# Fitting an antibody Fv to a PadR-like regulator

How can one binder satisfy a surface that mixes charged side chains, aromatic rings and small hydrophobic residues? Charges need partners, while nonpolar groups favor burial. That is the problem posed by this site on a PadR-like family transcriptional regulator from Deinococcus.

Target sequence: MPPRMTPQTIAVLLALAQDFDHDHYGFDLLRQTGLQSGTVYPALIRLETHGLVRHFWEEIDPTQAGRPRRRLYRLTASGIELARQLQGRQTGQGVGALA

Starting Fv: VH: EVQLVQSGAEVKKPGASVKVSCKASGYTFTVSAIYWVRQAPGQGLEWIGEIIILTGRTNFNEKFKSRATLTVDTSTSTAYLELSSLRSEDTAVYYCARSLLSSYWGQGTLVTVSS VL: DIQMTQSPSSLSASVGDRVTITCKASQNINNYLAWFQQKPGKAPKGLIYSASSLQSGVPSRFSGSGSGTDFTLTISSLQPEDFATYYCQQYGTPPYTFGQGTKVEIK

Structure prediction before any mutation:
Amino acid sequence: MPPRMTPQTIAVLLALAQDFDHDHYGFDLLRQTGLQSGTVYPALIRLETHGLVRHFWEEIDPTQAGRPRRRLYRLTASGIELARQLQGRQTGQGVGALA
Amino acid sequence: EVQLVQSGAEVKKPGASVKVSCKASGYTFTVSAIYWVRQAPGQGLEWIGEIIILTGRTNFNEKFKSRATLTVDTSTSTAYLELSSLRSEDTAVYYCARSLLSSYWGQGTLVTVSS
Amino acid sequence: DIQMTQSPSSLSASVGDRVTITCKASQNINNYLAWFQQKPGKAPKGLIYSASSLQSGVPSRFSGSGSGTDFTLTISSLQPEDFATYYCQQYGTPPYTFGQGTKVEIK
């Protein structure tokens, strides 16, 4: 059951889909998309609320690393499925995009 | 397969402008910002700026801000760098590049500025 | 601007050697650091992002470590295709500056 998706939320979902086997810092998604934190993090919250994304806390010792722990994000199986459906629609439904 | 294909080499005189194109394919163009980087002969890499495709917003290295313009045409999935008031020290290979997470670079465009 | 200083500027090594390249930032950049490989006449190729995360398709002999200001790229067993110039780049604060490069040459 896909949520209603803004272009910004779709961009965040598809950015995660480009490497869905890895956990992603939110900041890397900012750099990848170029979108601001006030756009990316609400999109991540929305995606997580709909079961399309989940987060993990990175496994570091903040004292040894000299920085706080940060969230990592990954697509769920449902998120991967939706991303593939949207990529099919975004590529012009197969018209010449891959030839 | 993700590709960034750039326009061909250019020879320009000092004071002229150059416009380099970067056509993206194999991914949803609005997903990633496009960076521009240059490399003078025998030198390292220098970040010029970036354009956020979805919003059209740009960020520049201050060194280039007064002379560089970044634009996109989403209908053709093409990004452009225009550099004006060219000088001999602008002779370099200019690259477009995508996304740190799945880094892809164009093949480069040599711009030669000579009198 | 954040200065990125690589060490050494060049090195000579043999196939099978362990190679270590360092990159020092002039201020704290957390782990917002990428490593690139460039061969003559070619565009750079991304190797590592977030200081230690391997890009897809990059051999596991490449690894990155570090946080804050001091970062390291390691090639555990140098292969013939690894002779190239390596660059670090910070992406925490614009402008996203590169190190000056480290040329890895055949001994």
């Amino acid at each position: 059951m896909p949520p209603r998706m803004t272009p910004q939320t779709i961009a965040v979902l598809l950015a995660l889909a480009q490497d869905f086997d890895h956990d992603h810092y939110g900041f890397d998604l900012l750099r990848q998309t170029g979108l601001q934190s006030g756009t990316v993090y609400p999109a991540l919250i929305r995606l997580e609320t709909h079961g399309l994304v989940r987060h993990f806390w990175e496994e570091i010792d903040p004292t040894q690393a000299g920085r706080p722990r940060r969230r990592l994000y990954r697509l769920t199986a449902s998120g991967i499925e939706l991303a593939r459906q949207l990529q099919g629609r975004q590529t012009g439904q197969g018209v010449g995009a891959l030839a | 397969e993700v590709q960034l294909v750039q326009s061909g080499a250019e020879v320009k005189k000092p004071g002229a402008s150059v416009k380099v194109s970067c056509k993206a394919s194999g991914y949803t163009f609005t997903v990633s910002a496009i960076y521009w980087v240059r490399q003078a002969p025998g030198q390292g890499l220098e970040w010029i700026g970036e354009i956020i495709i979805l919003t059209g917003r740009t960020n520049f290295n201050e060194k280039f801000k007064s002379r560089a313009t970044l634009t996109v045409d989403t209908s053709t999935s093409t990004a452009y760098l225009e550099l004006s008031s060219l000088r001999s020290e602008d002779t370099a290979v200019y690259y477009c590049a995508r996304s740190l997470l799945s880094s892809y670079w164009g093949q480069g465009t040599l711009v030669t500025v000579s009198s | 601007d954040i200065q990125m200083t690589q060490s050494p500027s060049s090195l000579s090594a043999s196939v099978g050697d362990r190679v270590t390249i360092t990159c020092k930032a002039s201020q704290n950049i957390n782990n917002y650091l990428a490593w690139f490989q460039q061969k003559p006449g070619k565009a750079p190729k991304g190797l590592i992002y977030s200081a230690s995360s391997l890009q897809s398709g990059v051999p596991s002999r490449f690894s990155g470590s570090g946080s804050g200001t001091d970062f390291t790229l390691t090639i555990s067993s140098l292969q013939p295709e690894d002779f190239a110039t390596y660059y670090c780049q910070q992406y925490g604060t614009p402008p996203y500056t590169f190190g000056q490069g480290t040329k890895v040459e055949i001994k």

Every structure and binding effect described here is a computational prediction, not a measurement. Numbering is sequential along each chain. Binder residues are marked VH or VL, and unmarked residues belong to the target. Each step is compared with the parent sequence, the best design so far.

## Step 1: VL Y49D and S50V

Is this variant a gain, a loss or neutral for binding?

Prediction: A large loss. In the parent, VL framework residue Tyr49 grazes Asp19, His22 and Asp28, while VL Ser50 lies against Tyr25 and hydrogen-bonds to Asp28. The variant has no reliable pose. Valine cannot make that bond, and aspartate may repel the nearby acids, so either swap could be responsible.

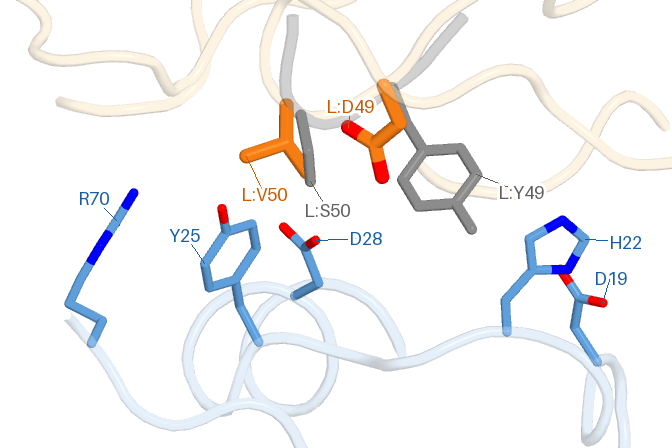
VL Y49D and S50V overlaid on the parent's pose near Asp19, His22, Tyr25 and Asp28, with old side chains gray, new ones orange and target residues blue. Dashes in these pictures mark polar contacts in a single prediction; the text goes by what most predictions agree on, which may be fewer bonds.

## Step 2: VH A33L and VL N30D

Up, down or flat: where does binding go?

Prediction: Up. VH Leu33, in CDR-H1, keeps alanine's backbone hydrogen bond with Gln32 and adds packing against Arg31, Thr33 and Gly34. VL Asp30 brushes Arg67 as well as Arg70, which the asparagine already grazed. Fuller packing and complementary charge may both help, and both swaps carry forward.

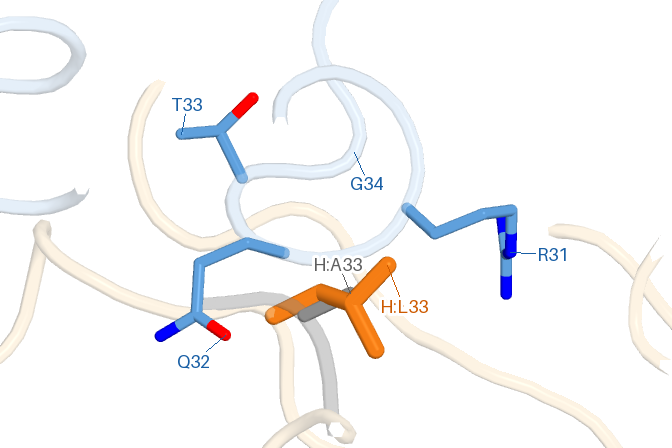
VH A33L beside Arg31, Gln32, Thr33 and Gly34.

## Step 3: VH S102T and VL Y91G

What do these swaps do to binding?

Prediction: They impair it severely. Beforehand, VH Ser102 rests on Gln18, and VL Tyr91 in CDR-L3 covers Phe27 and Arg31 while hydrogen-bonding to Asp28. Afterward, no dependable pose emerges. Removing the ring is a plausible cause, though threonine may contribute.

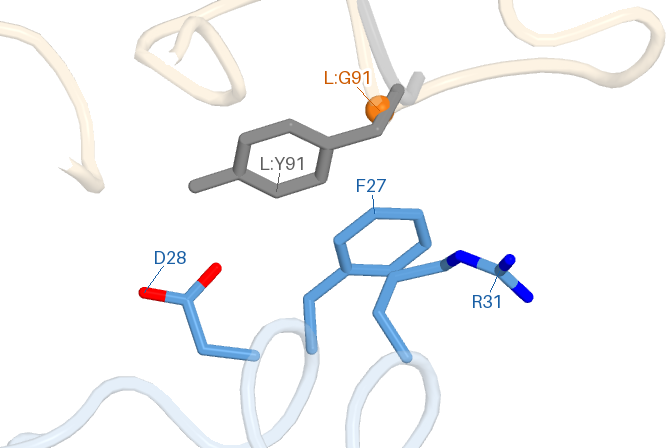
VL Y91G overlaid on the parent's pose near Phe27, Asp28 and Arg31.

## Step 4: VH R57Y

Is this swap worth making?

Prediction: Probably not; binding is expected to fall sharply. VH Arg57 in CDR-H2 only skims Gln36, yet tyrosine leaves the pose uncertain. So light a contact does not explain the drop.

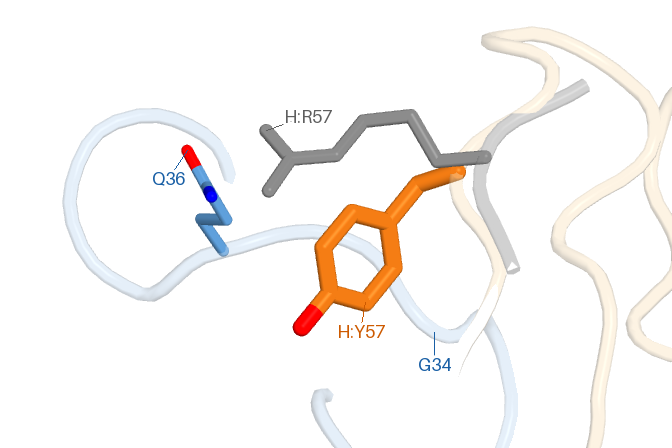
VH R57Y overlaid on the parent's pose near Gly34 and Gln36.

## Step 5: VH S102M and VL Y32M

Does this version improve on the parent sequence?

Prediction: No, binding declines steeply. VH Ser102 sits against Gln18, while VL Tyr32 in CDR-L1 packs against Phe27 and Arg70 and hydrogen-bonds to the latter. The two methionines give no trustworthy pose. A flexible chain may replace a flat ring poorly, but the swaps cannot be separated.

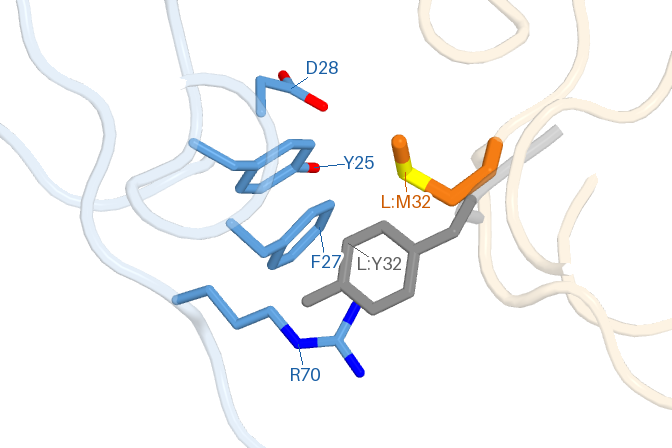
VL Y32M near Tyr25, Phe27, Asp28 and Arg70.

## Step 6: VH G26Q

Gain, loss or neutral?

Prediction: Loss. Neither residue at this CDR-H1 position steadily touches the target. However, VH Thr28 leaves Leu14, VH Ser102 leaves Gln18, and VH Ser32 loses a hydrogen bond to the Gln32 backbone. Glycine may permit a loop shape that glutamine disfavors.

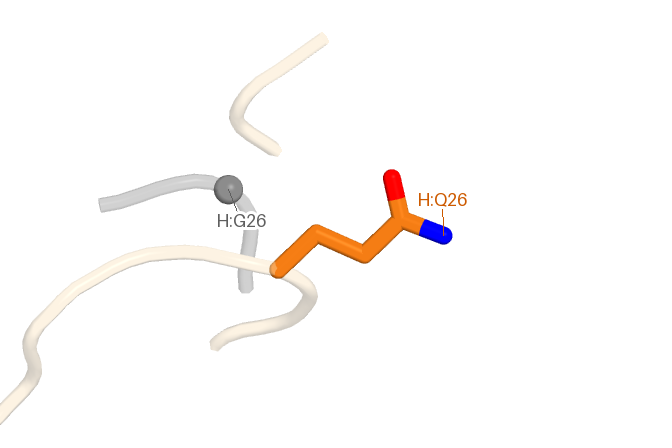
VH G26Q, with the parent overlaid on the new pose and no target residue close enough to draw.

## Step 7: VH I52V

Does binding go up, go down or stay flat?

Prediction: Flat. VH Ile52 in CDR-H2 contacts Gly34, whereas valine meets both Thr33 and Gly34 in a shifted pose. CDR-H1 gains backbone hydrogen bonds to Gln18 and loses those to Gln32, apparently an even trade. Isoleucine stays.

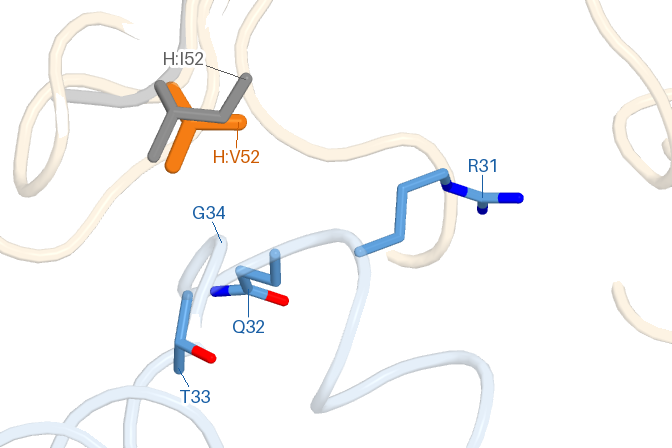
VH I52V near Thr33 and Gly34, with the parent overlaid on the new pose.

## Step 8: VH S99H

How does this swap affect binding?

Prediction: It leaves binding about unchanged. VH Ser99 in CDR-H3 hydrogen-bonds to the Arg31 backbone and touches Gln32. Histidine instead leans on Arg31, perhaps offsetting the lost bond. Serine stays.

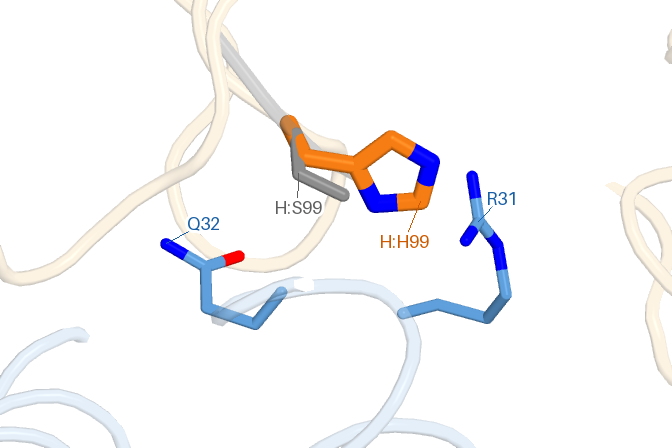
VH S99H beside Arg31 and Gln32.

## Step 9: VL N31V and G92S

Is this pair worth adopting?

Prediction: Probably, yes; a gain in binding is expected. VL Asn31 packs against Tyr25 and hydrogen-bonds to it and Arg70. Valine gives up those bonds and lies against Tyr25 and Arg67, suggesting that nonpolar contact suffices here. VL Ser92 grazes Phe27 as glycine did. Both carry forward and share the credit.

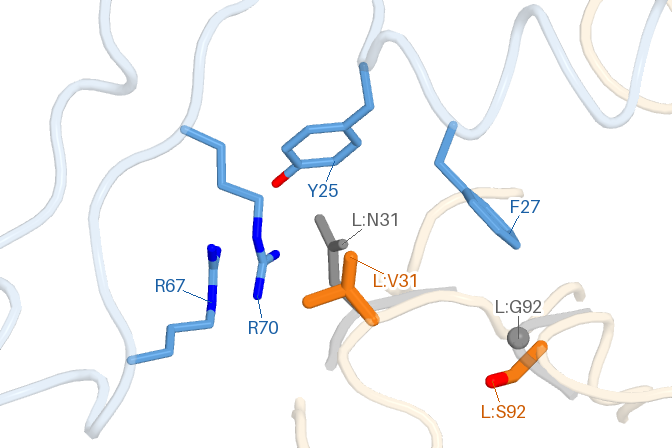
VL N31V and G92S near Tyr25, Phe27, Arg67 and Arg70.

## Step 10: VH T30P and S102F

Compared with the parent sequence, has binding improved?

Prediction: No, it has declined. VH Thr30 brushes Ala11, whereas proline brushes Gln18, Gln87 and Leu98. VH Phe102 loses serine's light contacts with Gln18 and Gln32. The pose shifts, and VH Leu33 loses its Arg31 and Thr33 packing and its backbone bond with Gln32. New hydrogen bonds to Asp19 and Asp21 apparently fail to compensate.

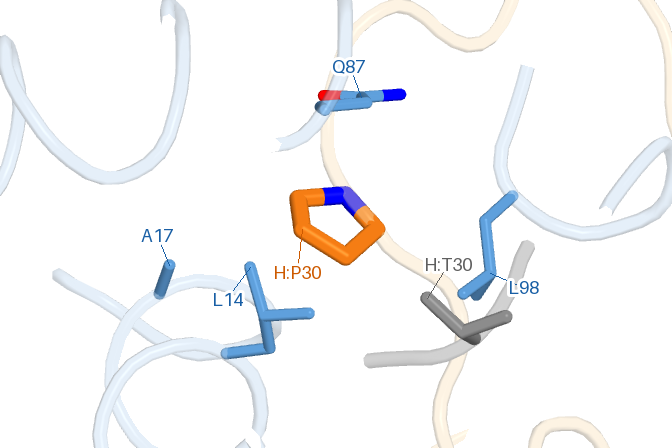
VH T30P near Leu14, Gln87 and Leu98, with the parent overlaid on the new pose.

## Step 11: VH L100S

Would you label this a gain, a loss or neutral?

Prediction: Gain. VH Leu100 in CDR-H3 only skims Arg31 and Gln32, and serine makes no lasting contact. Elsewhere, VH Tyr27 packs against Gln18, and the backbones of VH Thr28 and Val31 hydrogen-bond to it, although VH Leu33 loses its bond with Gln32. The smaller residue may let the loops settle differently. It carries forward.

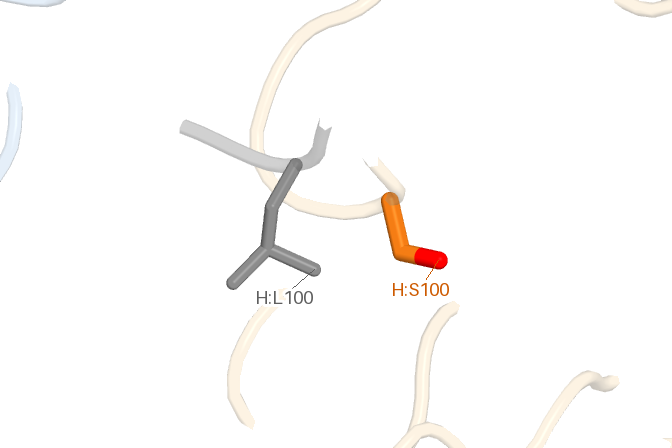
VH L100S, with the parent overlaid on the new pose and no target residue close enough to draw.

## Step 12: VL Y49R and Y91F

Up, down or flat?

Prediction: Far down. VL Tyr49 packs against His22 and hydrogen-bonds to the Asp23 backbone, whereas arginine forms a salt bridge with Asp19. VL Phe91 presses on Phe27 and Arg31, which tyrosine by now only grazes. The pose shifts, costing VH Val31 its bond to Gln18, and VH Ile52 and Leu54 their hold on Thr33. Attractive local contacts may come at the expense of the overall fit.

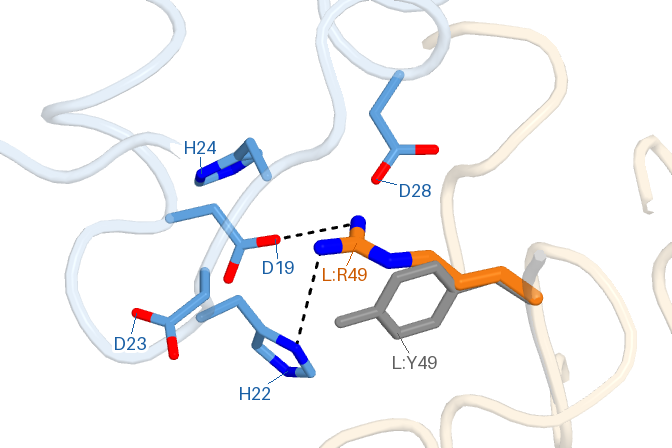
VL Y49R near Asp19, His22 and Asp23, with the parent overlaid on the new pose.

## Step 13: VH T55V

What does this swap do to binding?

Prediction: It enhances binding. Both residues at this CDR-H2 position rest on Gly34, so the contacts alone do not explain the gain. Valine replaces a hydroxyl with a methyl group, which may be easier to bury. It carries forward.

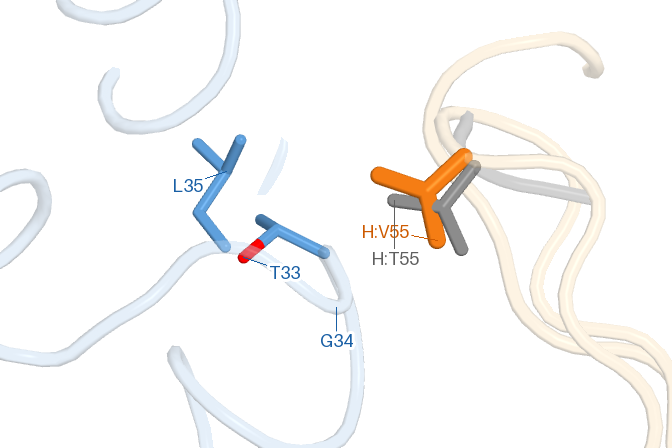
VH T55V beside Thr33, Gly34 and Leu35.

## Step 14: VH I52V

Is this swap worthwhile in the current parent sequence?

Prediction: Not for binding; no real change is expected. VH Ile52 now packs against Thr33, while valine lightly touches the stretch from Arg31 to Gly34. Either branched side chain seems adequate, and isoleucine stays.

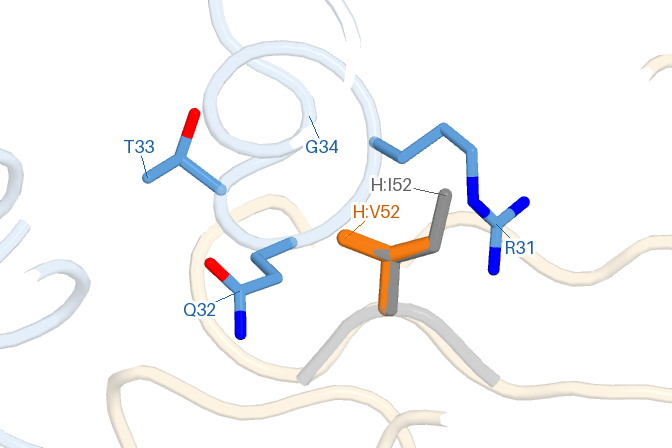
VH I52V beside Arg31, Gln32, Thr33 and Gly34.

## Step 15: VH T28S

Does this version bind better than the parent sequence?

Prediction: No, it is on a par. Both residues hydrogen-bond to Gln18 through their backbone, so the methyl group probably matters little. VH Arg57 loses its bond to the Gly34 backbone without evident cost. Threonine stays.

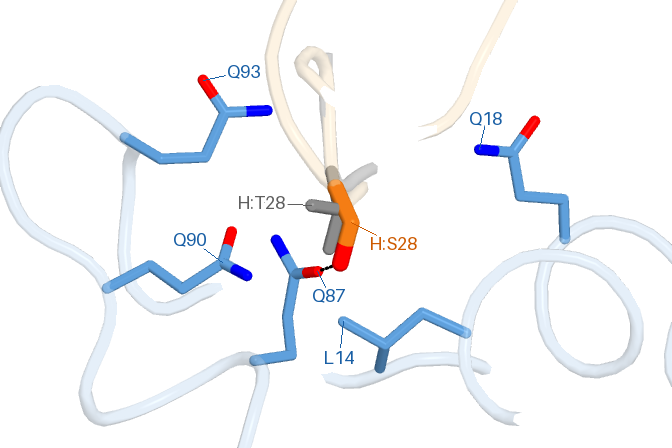
VH T28S near Leu14, Gln18, Gln87 and Gln90.

## Step 16: VH E50I and VL Y32F

Gain, loss or neutral for binding?

Prediction: A large loss. VH Glu50 in CDR-H2 forms a salt bridge with Arg31, whereas isoleucine has no stable contact. Hydrogen bonds from VL Tyr96 to Arg31 and from VH Arg57 to Gly34 also disappear. VL Phe32 preserves tyrosine's packing against Tyr25 and Phe27, making the lost charge the likelier cause, though neither swap is tested alone.

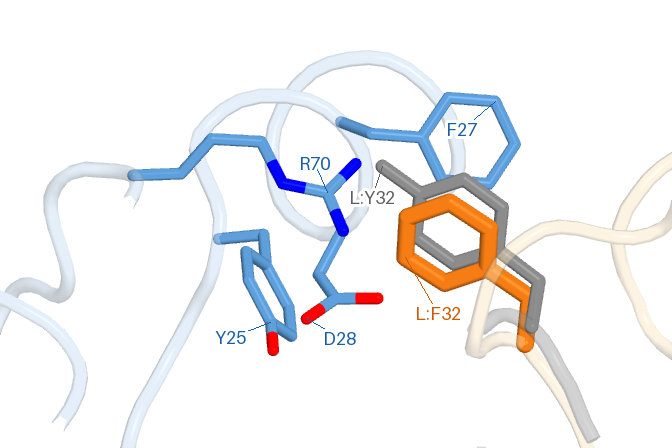
VL Y32F near Tyr25, Phe27, Asp28 and Arg70.

## What this target wants from a binder

The best design comes from step 13 and is predicted to bind far better than the start, with a confidently modelled interface. It carries VH A33L, T55V and L100S, plus VL N30D, N31V and G92S.

Final Fv: VH: EVQLVQSGAEVKKPGASVKVSCKASGYTFTVSLIYWVRQAPGQGLEWIGEIIILVGRTNFNEKFKSRATLTVDTSTSTAYLELSSLRSEDTAVYYCARSSLSSYWGQGTLVTVSS VL: DIQMTQSPSSLSASVGDRVTITCKASQNIDVYLAWFQQKPGKAPKGLIYSASSLQSGVPSRFSGSGSGTDFTLTISSLQPEDFATYYCQQYSTPPYTFGQGTKVEIK

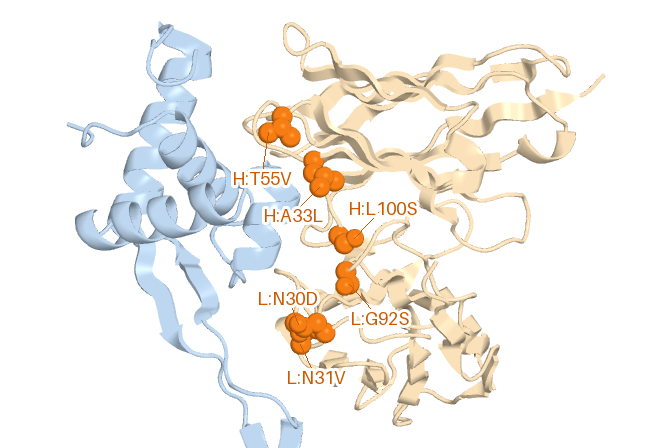
The final complex, with the target pale blue, the binder pale orange and side chains that differ from the start as orange spheres.

The predictions favor pairing the target's charges: VH Glu50 with Arg31, supported by VL Tyr96; VH Arg98 with Asp19; and VL Asp30 with Arg70. They favor aliphatic side chains at VH 31, 33, 52, 54 and 55, covering Ala11, Leu14 and the stretch from Arg31 to Leu35. CDR-H1 offers its backbone to Gln18, in a pose favored by serine at VH 100. VL Val31 and Tyr32 cover Tyr25, with the latter also meeting Phe27, and VL Tyr49 covers His22.

The predictions disfavor VH G26Q and R57Y, each tested alone. With less certainty, because the swaps come in pairs, they argue against enlarging VH Ser102, removing the charge of VH Glu50, or replacing the tyrosines at VL 32, 49 and 91.